# Minibinder variants against an Apea-like HEPN domain-containing protein

The target was an Apea-like HEPN domain-containing protein from Azospirillum.

Target sequence: MKMYCAIGMIAVSWAQLEDMVSLCISRLLGTDHTEFLPIASNMQIKARFDALKAIAGLRLPADEAKALIARCDEALELGRERNKILHGSWIQGETDDVAIRLNYRAHGRISTDAPVISAREIAETSDRITMLTEGFAQTLQRLGLFDPKNPMRSPARDPGRTPEPPLAPLAPLD

Starting minibinder: MRRLLFFFVHPPPLFFGDGDPTFSVSITAVYLEDDGGISVETYDFPDFSDPDTRREFRRFRREMLEELLDEFDS

A model of the two together, with the target as the first chain:
């Protein structure tokens, strides 16, 4: 159970990162995000990151472009790690929170490169993906490109808005 | 005592529904209850432009991650 929960967390967090990257592209281009979605859905995630890096270099001051590009590069690294986790063959380790990833290489014989990976390590990778998503969102907010009053769906315009109450964490920790 | 199974973070929303998008973040936690039932709790952080809110979110997320990892180690 623990391993499936951890793998599920990566899958969810990565999908959210992909959605945020698509939003970053549309906001930097100044396009309606709803109209950009069909374009994004036909782009592999690497192509989306490459586009975002290029757009950042064209539209942002050098300091901000450099920071956003570095965030994209970190995300691409985590994408490779996610692919290893999701596309590897797994067998149960000594406990249900440890797995052995099977990797076979054909060099005139079969060899196994079977690193032990824990559900803990996978969940920590999911947390890193979530932190990157937060970083992209904060970049949009800092640039004034994440405006809650601008609906992302056409044709809505200026639909009216009530100010939010002052901030507090709403739920206690146990 | 209920056990944390997993949680996930909803980043500032890409909502395309009837309401305006807000710069909020939430955490959804899923628990296994002692009776075998599933419960779901959502914790909201409604103004993520505020640095104090971001600090509280990061603290809360880290504590929840530590609780989850403790469950994984048990």
């Amino acid at each position: 159970m623990k391993m499936y929960c951890a793998i599920g967390m990566i899958a969810v967090s990565w999908a959210q990162l992909e959605d945020m990257v698509s939003l970053c592209i549309s906001r930097l281009l100044g396009t309606d995000h709803t109209e950009f979605l069909p374009i994004a859905s036909n782009m592999q995630i690497k192509a989306r990151f490459d586009a975002l890096k290029a757009i950042a270099g064209l539209r942002l001051p050098a300091d901000e472009a450099k920071a956003l590009i570095a965030r994209c590069d970190e995300a691409l690294e985590l994408g490779r790690e996610r692919n290893k986790i999701l596309h590897g063959s797994w067998i149960q380790g000594e406990t249900d929170d440890v797995a052995i990833r099977l990797n076979y290489r054909a060099h005139g014989r079969i060899s196994t490169d079977a690193p032990v990976i824990s559900a803990r390590e996978i969940a920590e990778t999911s947390d890193r993906i979530t932190m990157l998503t937060e970083g992209f969102a904060q970049t949009l907010q800092r640039l004034g490109l994440f405006d809650p009053k601008n609906p992302m769906r056409s044709p809505a315009r200026d639909p009216g808005r009530t100010p939010e109450p002052p901030l507090a964490p709403l739920a206690p920790l146990d | 005592m209920r056990r944390l199974l997993f949680f996930f973070v909803h980043p500032p929303p890409l909502f395309f529904g009837d309401g305006d998008p807000t710069f909020s973040v939430s955490i959804t936690a899923v628990y296994l209850e002692d009776d075998g039932g599933i419960s779901v709790e959502t914790y909201d952080f409604p103004d993520f432009s505020d640095p104090d809110t971001r600090r509280e979110f990061r603290r809360f997320r880290r504590e929840m991650l530590e609780e989850l990892l403790d469950e994984f180690d048990s």

All structures and changes in binding described here came from computational prediction, and none was measured in the laboratory.

## The binder's helix and nearby strands

Leu69Glu, in the binder's helix, was predicted to weaken binding relative to the starting design, which served as the baseline. The replacement exchanged a hydrophobic side chain for a negatively charged one. Neither design had a reliable placement on the target, so the decline could not be traced to a particular contact.

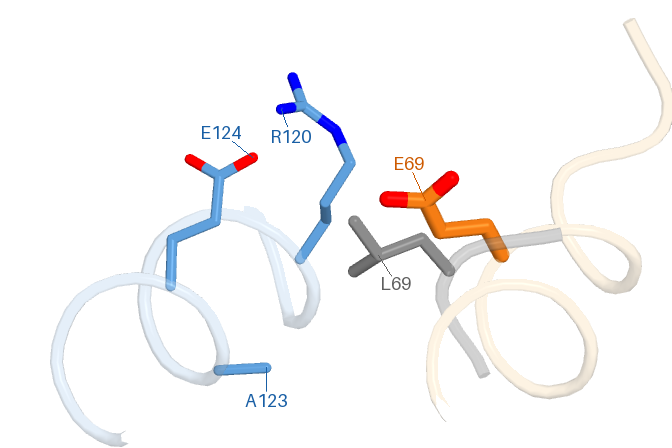
Leu69Glu, with the old side chain in gray, the new one in orange and target residues Arg120, Ala123 and Glu124 in blue. Throughout, dashed lines are the polar contacts of just the one model drawn; the description keeps to bonds found in a majority of the models.

Phe16Tyr, in the binder's second strand, left predicted affinity essentially unchanged. Tyrosine kept the aromatic ring and added a hydroxyl group capable of hydrogen bonding. The binding mode remained uncertain, and the starting design was retained.

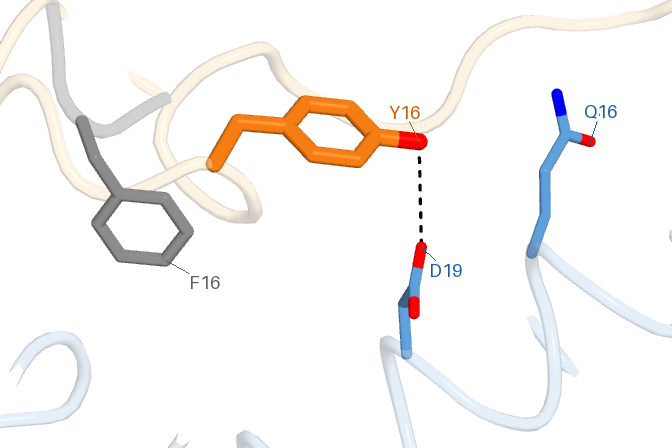
Phe16Tyr with target residues Gln16 and Asp19, the old binder superimposed on the new pose.

Leu68Tyr ranked worse than the baseline. It put a larger, partly polar ring in place of a branched aliphatic side chain in the binder's helix. With neither version docked convincingly, it was unclear whether size or polarity mattered.

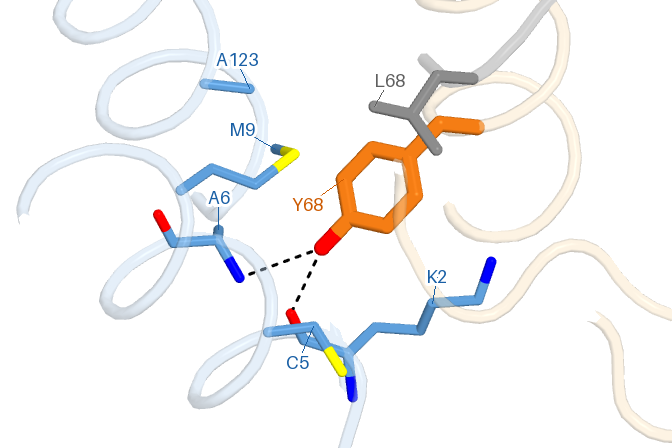
Leu68Tyr with target residues Lys2, Cys5, Ala6, Met9 and Ala123.

Arg58Leu, earlier in the same helix, was disfavored by the calculation. Leucine suits helices but cannot form the salt bridges available to arginine. No dependable contacts were available to show whether the lost charge was responsible.

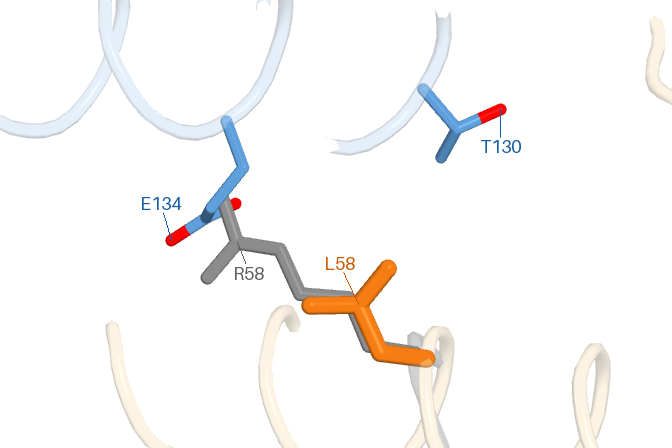
Arg58Leu with target residues Thr130 and Glu134, the old binder overlaid on the new pose.

The double variant Arg2Met/Arg61Gln had lower predicted affinity. It removed two positive charges from the binder, one in the N-terminal loop and one in the helix. The complex stayed poorly defined, and the effects of the two replacements could not be separated.

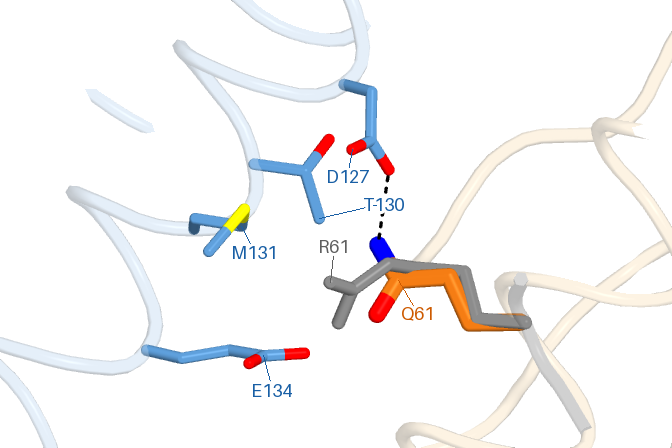
Arg61Gln with target residues Asp127, Thr130, Met131 and Glu134.

Phe72Leu, near the end of the binder's helix, was predicted to weaken binding. The position stayed hydrophobic but lost the broad, flat surface of its ring. A smaller packing surface was a possible cause, although neither model was certain enough to show it.

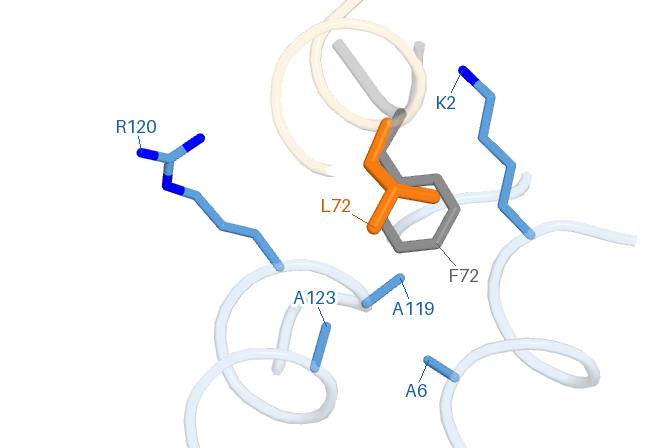
Phe72Leu with target residues Lys2, Ala6, Ala119, Arg120 and Ala123.

## The first strand, the adjoining loop and other positions

Phe8Tyr, in the binder's first strand, ranked about level with the baseline, which was still the starting design. As at binder position 16, adding a hydroxyl to the ring did not settle the binder into a defined orientation.

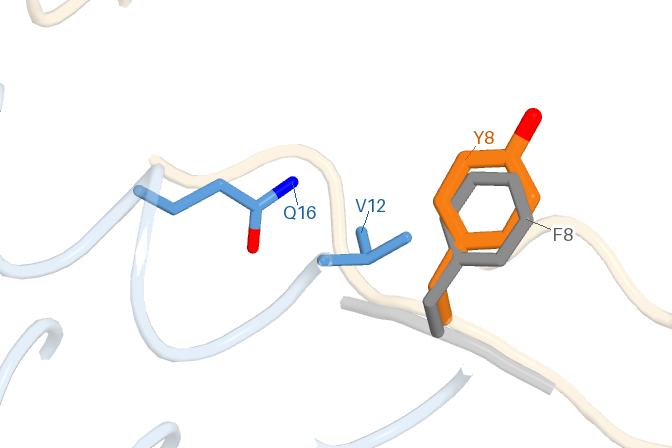
Phe8Tyr with target residues Val12 and Gln16.

At the next position, Val9Ile lowered predicted affinity. Both residues are beta-branched and well suited to strands, and they differ by only one methylene group. The placement was uncertain in both cases, leaving the cost of this conservative replacement unexplained.

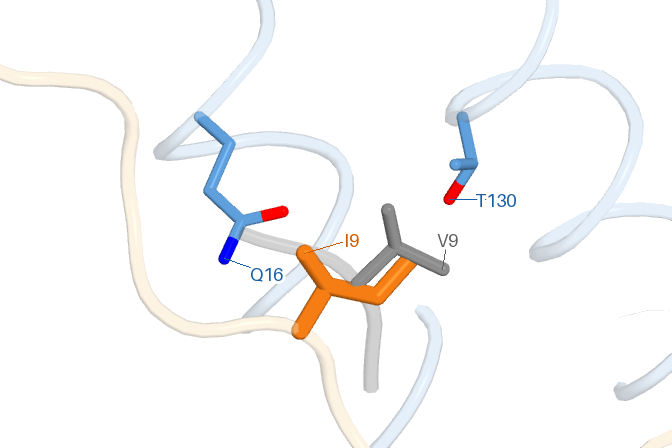
Val9Ile with target residues Gln16 and Thr130.

His10Thr, in the same strand, made no appreciable difference to predicted binding. The histidine had no assignable contacts in the baseline, whereas the smaller threonine just grazed target Gln16. So marginal a contact apparently added little, and the variant was not kept.

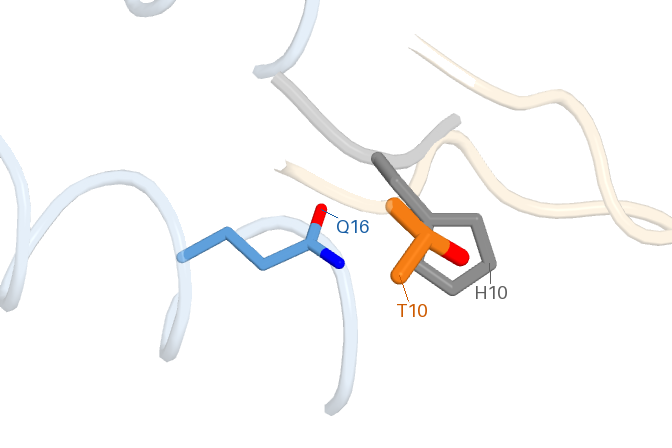
His10Thr with target residue Gln16.

Asp44Ala/Leu65Gly ranked worse. The first replacement removed a negative charge from the binder's fifth strand, and the second removed an entire side chain from its helix. Glycine tends to destabilize helices and offers little packing surface, which may have contributed. However, neither replacement was tested alone, and no reliable complex emerged.

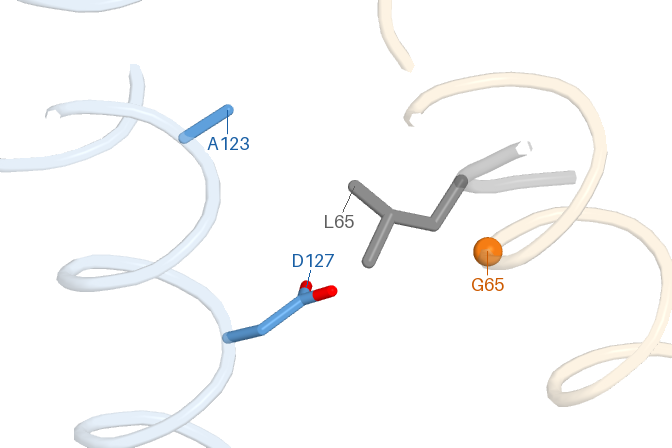
Leu65Gly with target residues Ala123 and Asp127.

Pro11Phe/Asp20Arg was predicted to strengthen binding greatly and became the new baseline. Where the starting design had no settled position, this variant made defined contacts. Binder Phe11, in the loop after the first strand, packed against target Met20, Thr130, Thr133 and Glu134, and its backbone formed a hydrogen bond with target Gln16. Binder Arg20, in the third strand, made no consistent contact with the target.

The ring plausibly acted as an anchor, covering the methionine and the nonpolar portions of the threonines and glutamate on the target's helices. Removing proline also freed the backbone and restored an amide hydrogen, which may have helped the loop fit. The contacts pointed toward Phe11, but the replacements were made together, and an indirect effect of the charge reversal at binder position 20 could not be excluded. Both were carried forward.

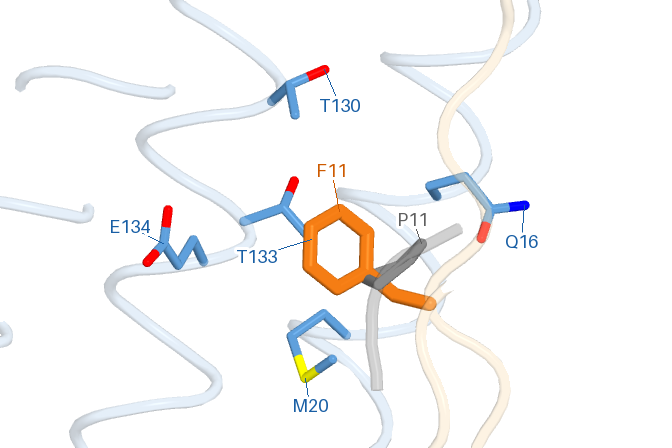
Pro11Phe with target residues Gln16, Met20, Thr130, Thr133 and Glu134.

## The helix face and the strand contacts

Leu69Phe ranked worse than the new baseline. Binder Leu69 had packed against target Arg120 and Glu124. The phenylalanine kept both partners, and binder Phe72 gained a contact with target Arg120, so the contacts alone did not account for the decline. One possibility was that the rigid ring fitted these long side chains less well than leucine did.

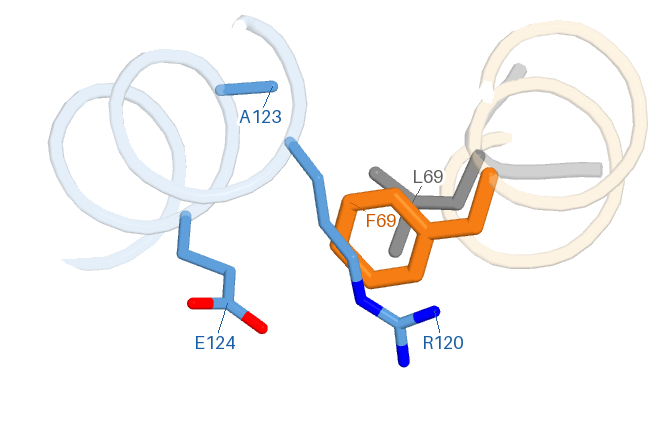
Leu69Phe with target residues Arg120, Ala123 and Glu124.

Leu65Arg/Leu69Phe had much lower predicted affinity. In the baseline, binder Leu65 rested against target Asp127, one helical turn from binder Leu69. With both leucines replaced, the binder no longer had a trustworthy placement at all. The decline exceeded that for Leu69Phe alone, suggesting that the arginine added a penalty of its own.

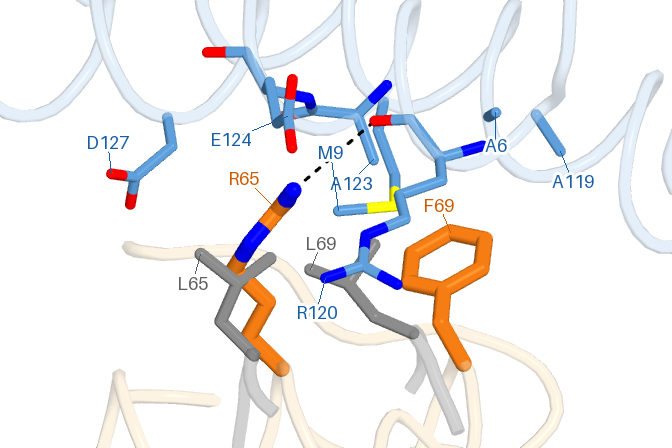
Leu65Arg/Leu69Phe with target residues Ala6, Met9, Ala119, Arg120, Ala123, Glu124 and Asp127.

Pro13Phe/Leu69Phe was strongly disfavored by the calculation. Binder Pro13, in the second strand, had only brushed target Leu23, whereas Phe13 packed against both Met20 and Leu23 of the target. Binder Phe69 and Phe72 behaved as they had with Leu69Phe alone, but binder Phe8 lost its packing against target Met9.

Because this variant fared worse than Leu69Phe alone, Pro13Phe appeared to be harmful in this combination despite its added contacts. The bulky ring may have displaced the neighboring strand, or the proline may have been needed to hold the local backbone shape.

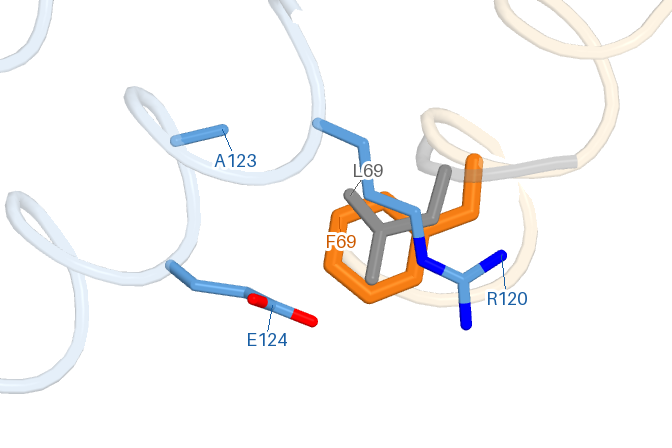
Leu69Phe with target residues Arg120, Ala123 and Glu124.

His10Phe was neutral in the calculation, and the baseline was retained. Binder His10 lay at the margin of target Gln16, and phenylalanine made only glancing contact with that residue and with target Val12. Together with the earlier threonine variant, this suggested that the side chain at binder position 10 was too peripheral for its size or polarity to matter much.

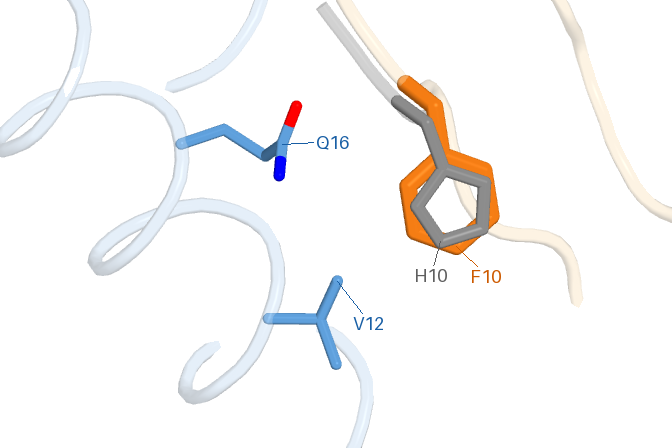
His10Phe with target residues Val12 and Gln16.

Asp18Asn/Leu65Arg was predicted to weaken binding sharply. Binder Asp18 sat in a loop with no persistent target contact, while binder Leu65 packed against target Asp127. The variant lost its defined binding mode, as had the previous one containing Leu65Arg. This cast suspicion on the shared replacement, although the effect of neutralizing Asp18 was not isolated.

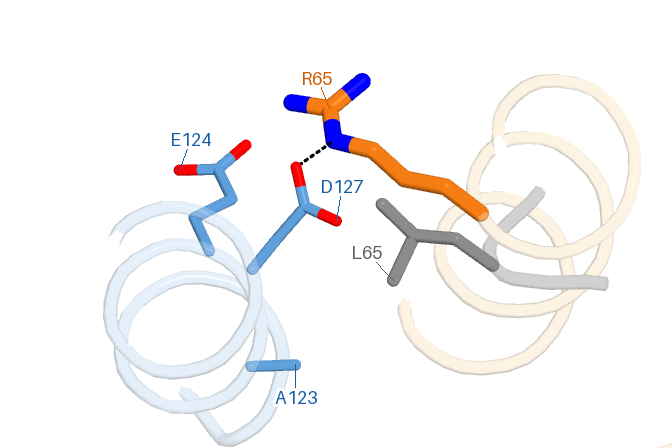
Leu65Arg with target residues Ala123, Glu124 and Asp127.

Leu65Arg on its own ranked far worse than the baseline. The binder again could not be placed reliably, so this replacement was sufficient to account for the large declines in both double variants that contained it. An arginine near target Asp127 might seem a natural way to make a salt bridge, but no dependable one appeared. The position more likely needed a compact hydrophobic side chain, either to pack against the target's helix or to support the binder's own fold.

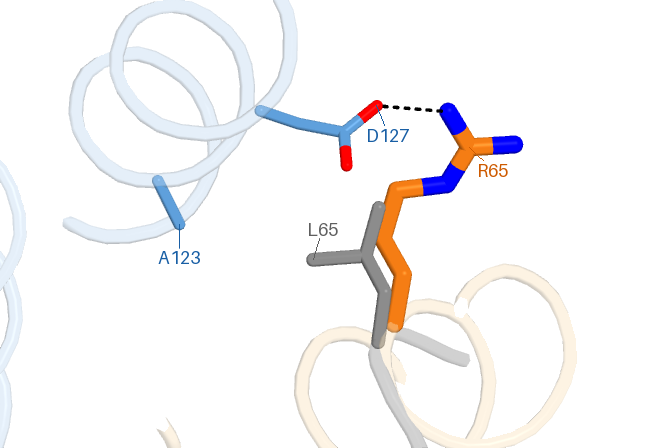
Leu65Arg with target residues Ala123 and Asp127.

Pro21Leu, in the binder's third strand, raised predicted affinity and became the baseline. The proline had packed against target Pro148, whereas the leucine packed against target Arg27 and Leu140 as the binder shifted position. Binder Pro13 and Phe15 gained packing against target Leu23, and the backbone of binder Gly19 formed a hydrogen bond with target Arg27. Binder Phe23 lost its contact with target Phe146.

Leucine suited a site formed by another leucine and an arginine with a long aliphatic stem. Removing proline may also have allowed a more regular strand. The predicted gain probably reflected this reseating of the strands as well as the new side chain itself.

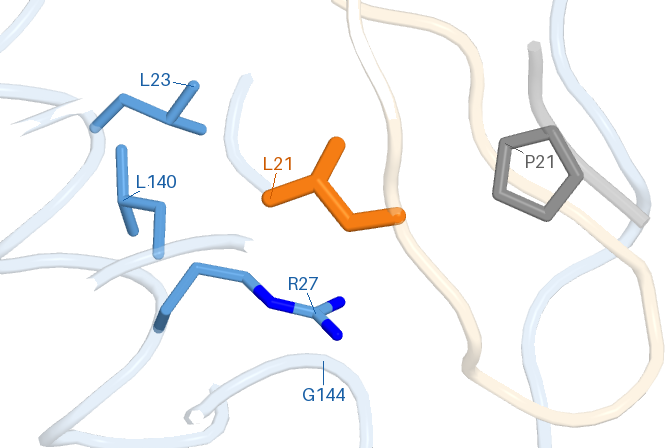
Pro21Leu with target residues Leu23, Arg27, Leu140 and Gly144, the old binder superimposed on the new pose.

## The interface as a whole

The best design carried Pro11Phe/Asp20Arg/Pro21Leu. It ranked far better than the starting design, and its interface was predicted with confidence.

Final minibinder: MRRLLFFFVHFPPLFFGDGRLTFSVSITAVYLEDDGGISVETYDFPDFSDPDTRREFRRFRREMLEELLDEFDS

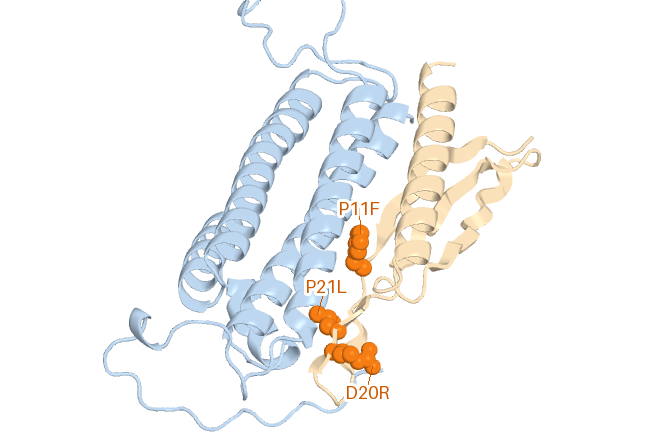
The final complex, with the target in pale blue, the binder in pale orange and the side chains that differ from the start as orange spheres.

The predictions favored hydrophobic coverage of the target's helices by the binder's strands and adjoining loop. The preferred design had an aromatic ring at binder position 11, against target Met20, Thr130, Thr133 and Glu134, and a leucine at binder position 21, against target Arg27 and Leu140. Binder Phe23, which was never varied, covered target Met20, Leu23, Ala137, Leu140 and Gln141, while binder Phe6, Phe7 and Phe8 together covered target Cys5, Met9 and Val12. Hydrogen bonds to target Gln16, Arg27 and Gln141 supplemented this packing.

Along the binder's helix, the calculation favored keeping the original hydrophobic and charged residues. Binder Leu65 lay against target Ala123 and Asp127, Leu68 against target Met9, Leu69 against target Arg120 and Glu124, and Phe72 against target Lys2, Ala6 and Ala119. Binder Arg58 formed a salt bridge with target Glu134, binder Arg61 with target Asp127 and Glu134, and binder Asp73 with target Arg120. These contacts were consistent with the early declines at positions 58, 61, 68, 69 and 72, but did not establish their cause.

The predictions argued most clearly against arginine at binder position 65, despite the acidic target residue beside it. They also disfavored phenylalanine or glutamate at binder position 69, and phenylalanine at position 13 in the one combination tested. Binder position 10 tolerated both replacements tried, but neither improved predicted binding.